# Designing a minibinder against a hemerythrin domain-containing protein

The target, a hemerythrin domain-containing protein from Rhodocyclales: MRKLPLRLKHLSQEHRAALLLSAAGRDAMPQDDSDLPSFVKGVCTIFQQEMEPHFQEEERHVLPRLRELGRDDLADRTLAEHNQMRALITQMGEAPTSAMVRDFSTVLQGHVEFEEGVVWDVLESSRDLVLNEA

The starting minibinder, 89 residues long: MKLTSKERKNFKLLIKAIRLLMFFDEEFEEIVENDNDVELAKLLIKILEEILKAILKDPDIPEWVKNMIKVLFKAQIKDMKEKLEESEQ

The site is mostly helical. One stretch of the target, from Gln13 to Ala28, presents Arg16, Leu20 and several alanines. Another, from Asp35 to Glu50, includes Phe39, Lys41, Gly42 and Ile46. The binder meets this surface mainly with its helices 1 and 3.

All structures and effects described here are computed, with each predicted complex assessed at its interface, and none is measured. Every mutant carries one substitution in the binder and is compared with the template, the best design up to that point.

## M68E

Met68, in binder helix 3, rests against the target's Ala24, Ala28 and Phe39. Glutamate here is strongly disfavored by the calculation, and no reliable binding pose emerges. This nonpolar patch probably cannot repay the cost of stripping water from a carboxylate.

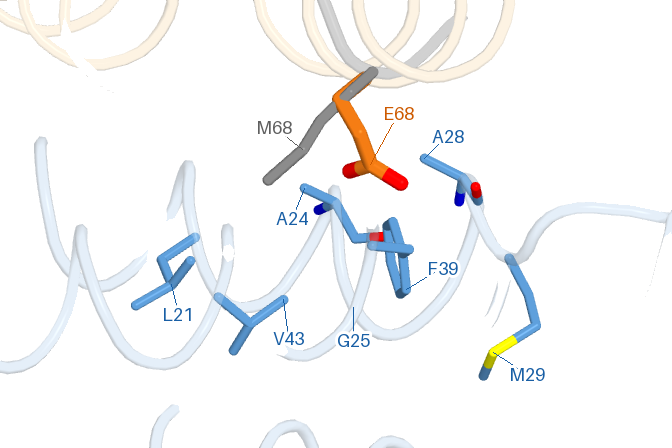
M68E laid onto the template's pose near Ala24, Ala28 and Phe39, with the old side chain gray, the new one orange and target residues blue. Only one of the repeated predictions is pictured each time, with dashes for its possible hydrogen bonds; the text counts only contacts that most of the models share.

## F11V

Phe11, in helix 1, lies across the target's Lys41, Gly42 and Thr45. Valine is predicted to destabilize the complex greatly. It reaches only Thr45, and a new contact between binder Met1 and target Cys44 does not compensate. Glycine leaves an open spot on a helix, which a ring can probably cover better than a short, branched side chain.

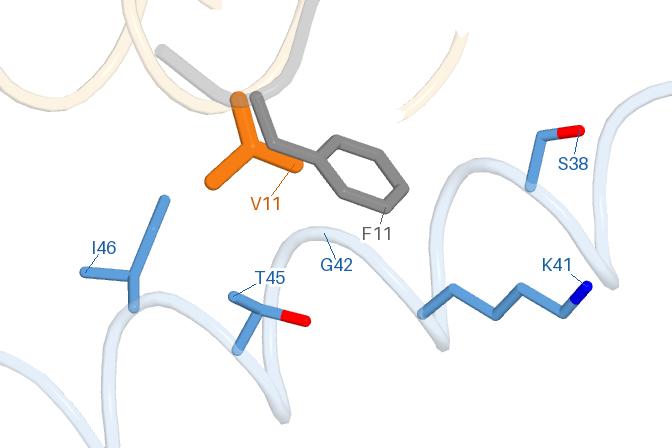
F11V beside the target's Lys41, Gly42 and Thr45.

## W64E

Trp64, in helix 3, contacts Asp35, Ser38 and Phe39 of the target. With glutamate, predicted affinity is far lower, and the binder cannot be placed with confidence. The substitution likely does double damage, removing a broad aromatic surface and bringing negative charge near Asp35.

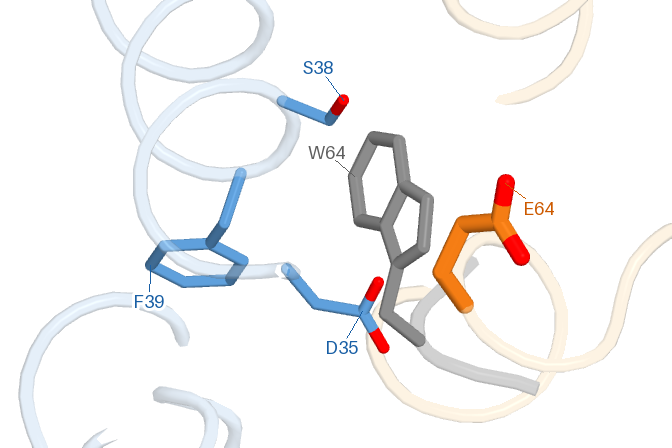
W64E with the target's Asp35, Ser38 and Phe39.

## I15A

Ile15, in helix 1, leans on the target's Gln49. The calculation heavily disfavors the alanine mutant. Its methyl group only grazes Gln49, suggesting that the position needs nonpolar bulk even though its partner has a polar tip.

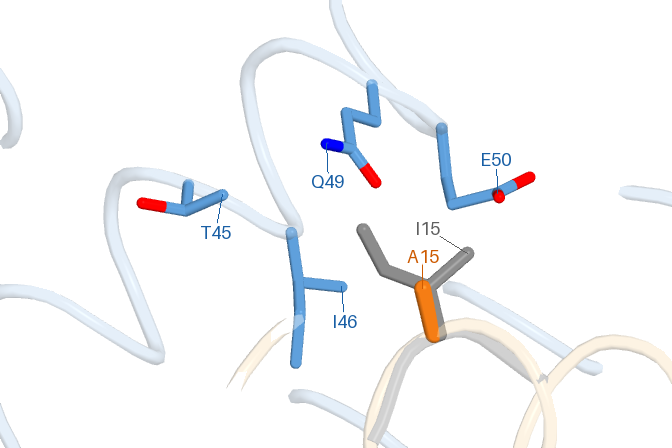
I15A near the target's Ile46 and Gln49.

## I18E

One turn along, Ile18 nestles against the target's Ala17 and Ile46. Glutamate is predicted to destabilize the complex severely, leaving its arrangement uncertain. As at position 68, the likely problem is a charge forced against hydrocarbon.

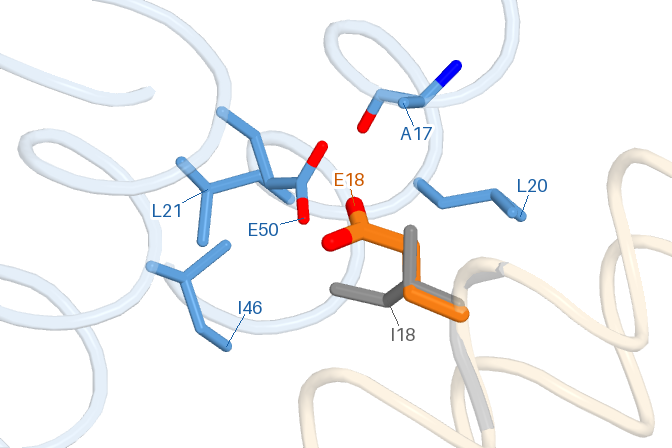
I18E among the target's Ala17, Leu20 and Ile46.

## L72Y

Leu72, in helix 3, touches the target's Leu20. Predicted affinity is lower with tyrosine. The ring reaches both Leu20 and Ala24, while binder Asn67 loses its hydrogen bond to the backbone of target Ala28. A rigid, polar-tipped ring may fit poorly here despite its longer reach.

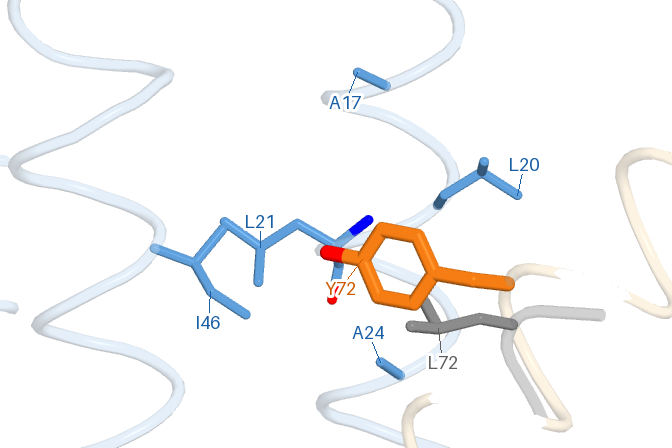
L72Y facing the target's Leu20 and Ala24.

## R19Y

Arg19, in helix 1, forms a salt bridge with the target's Glu50. Tyrosine is favored by the calculation, so this mutant becomes the template. Tyr19 both hydrogen-bonds to Glu50 and packs against it. Exposed salt bridges often contribute little, and the ring probably adds contact surface while keeping a polar link.

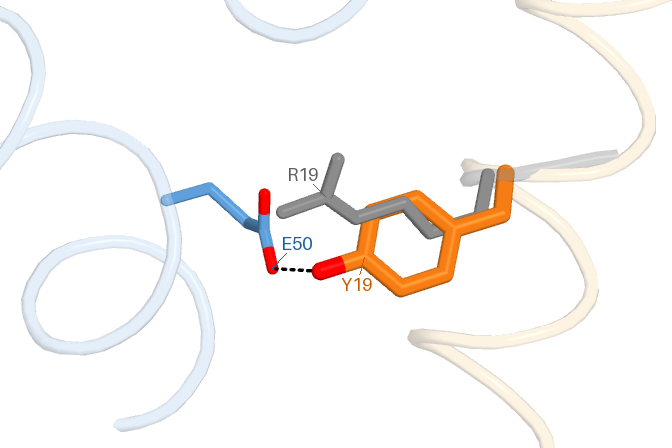
R19Y next to the target's Glu50.

## F11Y

Tyrosine adds a hydroxyl to Phe11, the ring covering target Lys41, Gly42 and Thr45. Predicted affinity is much lower. Tyr11 still touches Lys41 and Gly42 and hydrogen-bonds to the backbone of Ser38, but it leaves Thr45. Accommodating the hydroxyl may pull the ring from its seat, so a new hydrogen bond need not be a net gain.

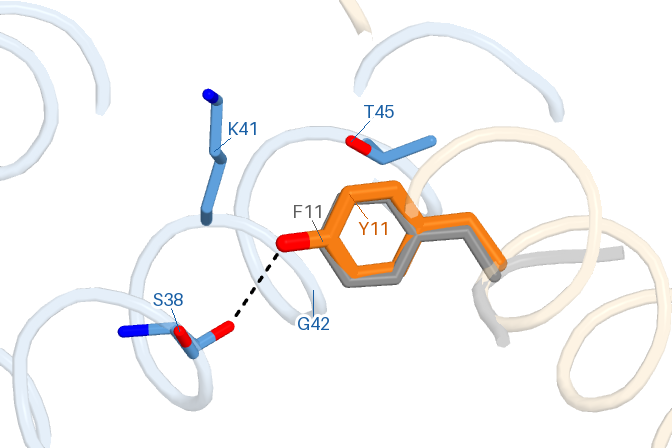
F11Y with the target's Ser38, Lys41, Gly42 and Thr45.

## F11E

Glutamate now replaces the same ring over target Lys41, Gly42 and Thr45. This mutant is strongly disfavored by the calculation and yields no dependable pose. Although Lys41 offers an opposite charge, the substitutions at position 11 together suggest a need for a large, flat, wholly nonpolar side chain.

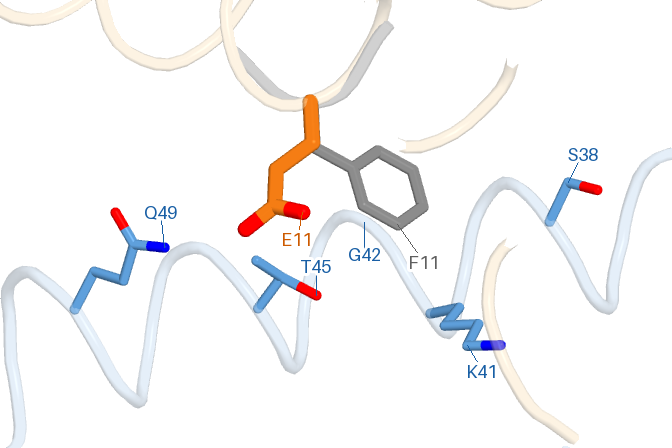
F11E laid onto the template's pose near the target's Lys41, Gly42 and Thr45.

## L72M

Methionine takes the place of Leu72, the binder's contact with target Leu20. It is predicted to stabilize the complex, and the new template carries both R19Y and L72M.

Met72 spans Leu20 and Ala24. Binder Leu14 gains contact with target Ile46 and binder Asn67 packs against Ala28, while binder Met68 leaves Ala24 and binder Glu33 leaves the target's Met1. Tyrosine also reaches Ala24, so that contact alone cannot explain the gain. Methionine's flexible, nonpolar chain probably adapts to the space more easily.

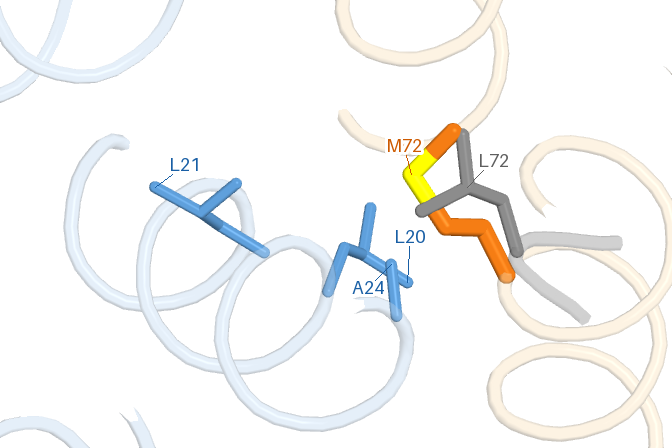
L72M against the target's Leu20 and Ala24.

## I15L

Ile15, which rests on target Gln49, is exchanged for its isomer leucine. Predicted affinity is essentially unchanged, and the template stays. Leu15 keeps Gln49 and also touches Ile46. Set beside the alanine mutant, this suggests that bulk matters more than branching pattern.

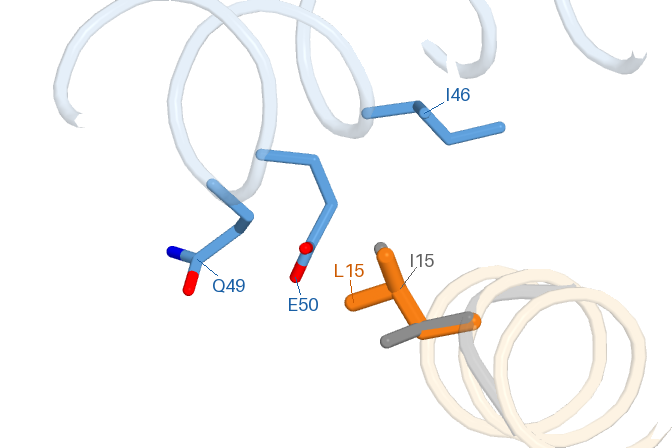
I15L beside the target's Ile46 and Gln49.

## N67Q

In the current template, Asn67 of helix 3 packs against the target's Ala28. The calculation is indifferent to glutamine, which is not kept. Gln67 merely brushes Ala28, and binder Glu33 regains the target's Met1. Close packing at position 67 appears to contribute little.

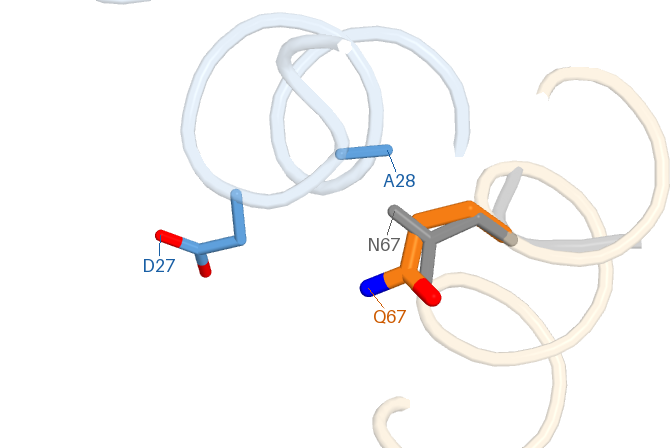
N67Q near the target's Asp27 and Ala28.

## M1Q

The binder's own Met1, in the N-terminal loop, touches target Lys41. Glutamine leaves the predicted stability about where it was, so methionine remains. Gln1 finds no lasting partner on the target, as might be expected of a mobile chain end.

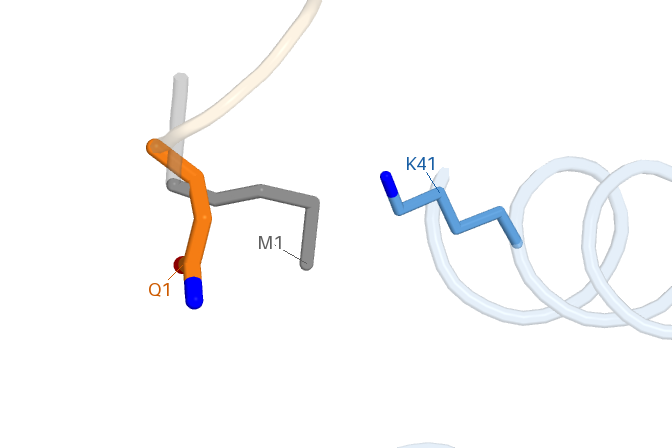
M1Q with the target's Lys41.

## E7M

Glu7, in helix 1, packs against target Lys41 and forms a salt bridge with it. Methionine is neutral in the calculation and is not adopted. Met7 only skims Ser38, and binder Leu14 loses Ile46. The salt bridge therefore seems dispensable.

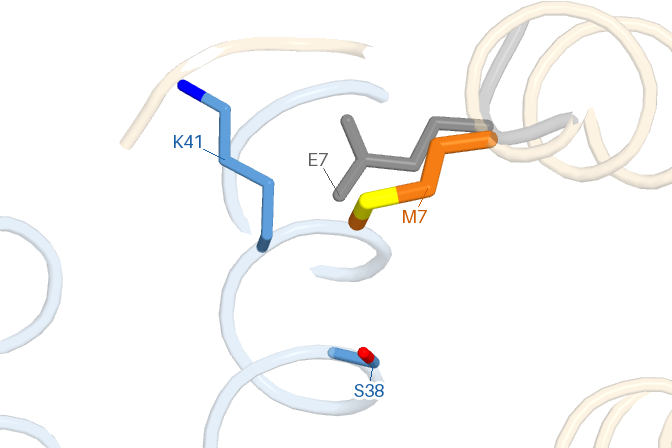
E7M near the target's Ser38 and Lys41.

## E26L

Glu26, in helix 1, hydrogen-bonds to the target's Gln13 in this template. With leucine, predicted affinity hardly moves, and the template is retained. Leu26 packs against Gln13 instead, apparently an even trade.

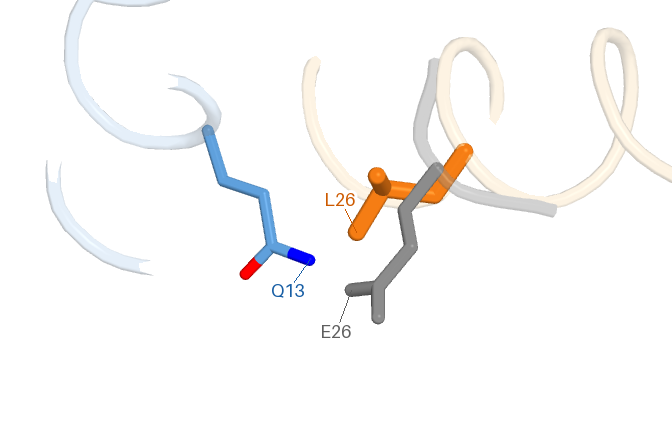
E26L beside the target's Gln13.

## E7F

Phenylalanine replaces Glu7, the salt-bridge partner of target Lys41. The substitution is predicted to destabilize the complex. Phe7 settles on Lys41 and Gly42, while binder Phe11 leaves them for Ile46 and Gln49. Binder Leu14 also loses Ile46, and binder Glu29 picks up the target's Met1.

The methionine mutant gives up both the salt bridge and the Leu14 contact at no clear cost, so the likelier cause is that the new ring displaces Phe11.

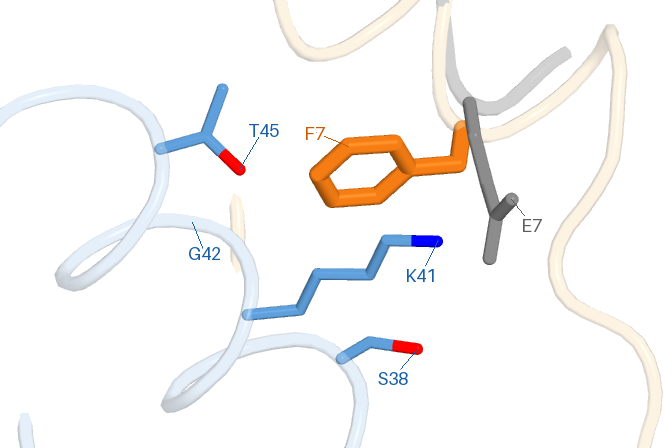
E7F with the target's Lys41, Gly42 and Thr45.

## D25F

Asp25, in helix 1, lies against the target's Arg16 and pairs with its charge. Phenylalanine makes no appreciable difference to predicted affinity and is not carried forward. Phe25 still packs on Arg16, while binder Gln76 stops doing so and binder Lys83 no longer holds a like charge nearby. Ring contact and reduced repulsion may offset the lost salt bridge.

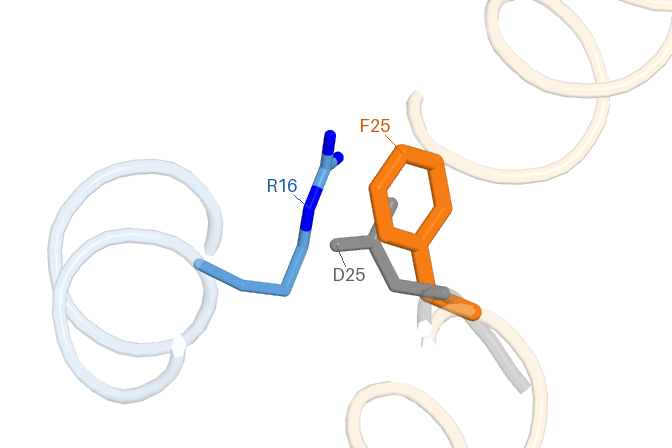
D25F against the target's Arg16.

## A75L

Ala75, in helix 3, makes only glancing contact with the target's Ala23. Leucine is neither favored nor disfavored by the calculation, so alanine stays. Leu75 reaches Leu20, binder Met68 and Val71 gain Ala24, and binder Asn67 loses Ala28. The contacts do not explain why this added packing brings no benefit.

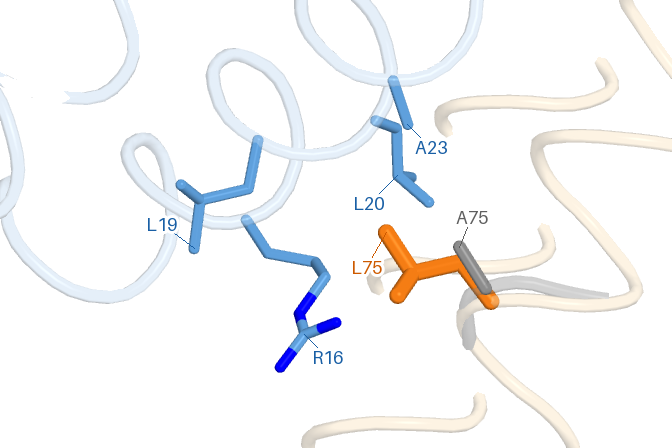
A75L near the target's Leu20 and Ala23.

## The resulting design

The best design overall, carrying R19Y and L72M: MKLTSKERKNFKLLIKAIYLLMFFDEEFEEIVENDNDVELAKLLIKILEEILKAILKDPDIPEWVKNMIKVMFKAQIKDMKEKLEESEQ

It is favored over the starting binder by the calculation, and its interface is predicted with confidence.

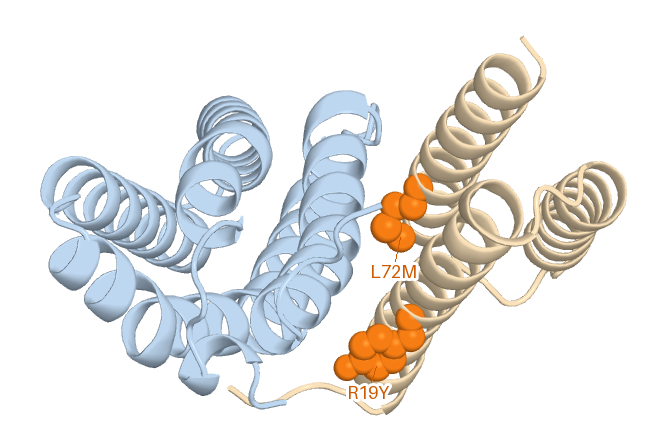
The whole final complex, with the target pale blue, the binder pale orange and the substituted side chains, Tyr19 and Met72, as orange spheres.

## What this target wants from a binder

The predictions favor an interface carried by nonpolar side chains on two helices. On binder helix 1, they call for phenylalanine at 11 over the target's Gly42, isoleucine or leucine at 15 against Gln49, and isoleucine at 18 against Ala17 and Ile46. On helix 3, they support keeping Trp64 and Met68 against target Phe39. Positions 18, 64 and 68 are tested only with glutamate, so other nonpolar residues remain possible there.

Around this core, the calculation prefers tyrosine at binder position 19, which both packs and hydrogen-bonds with target Glu50, and flexible methionine at 72, over target Leu20 and Ala24. Binder positions 1, 25, 26, 67 and 75 tolerate the substitutions tried, with no predicted gain.

The predictions argue against negative charge at binder positions 11, 18, 64 and 68, smaller side chains at 11 and 15, and tyrosine at 11 or 72. Position 7 can give up its salt bridge, but is best kept free of a ring that competes with Phe11 for the same patch of the target.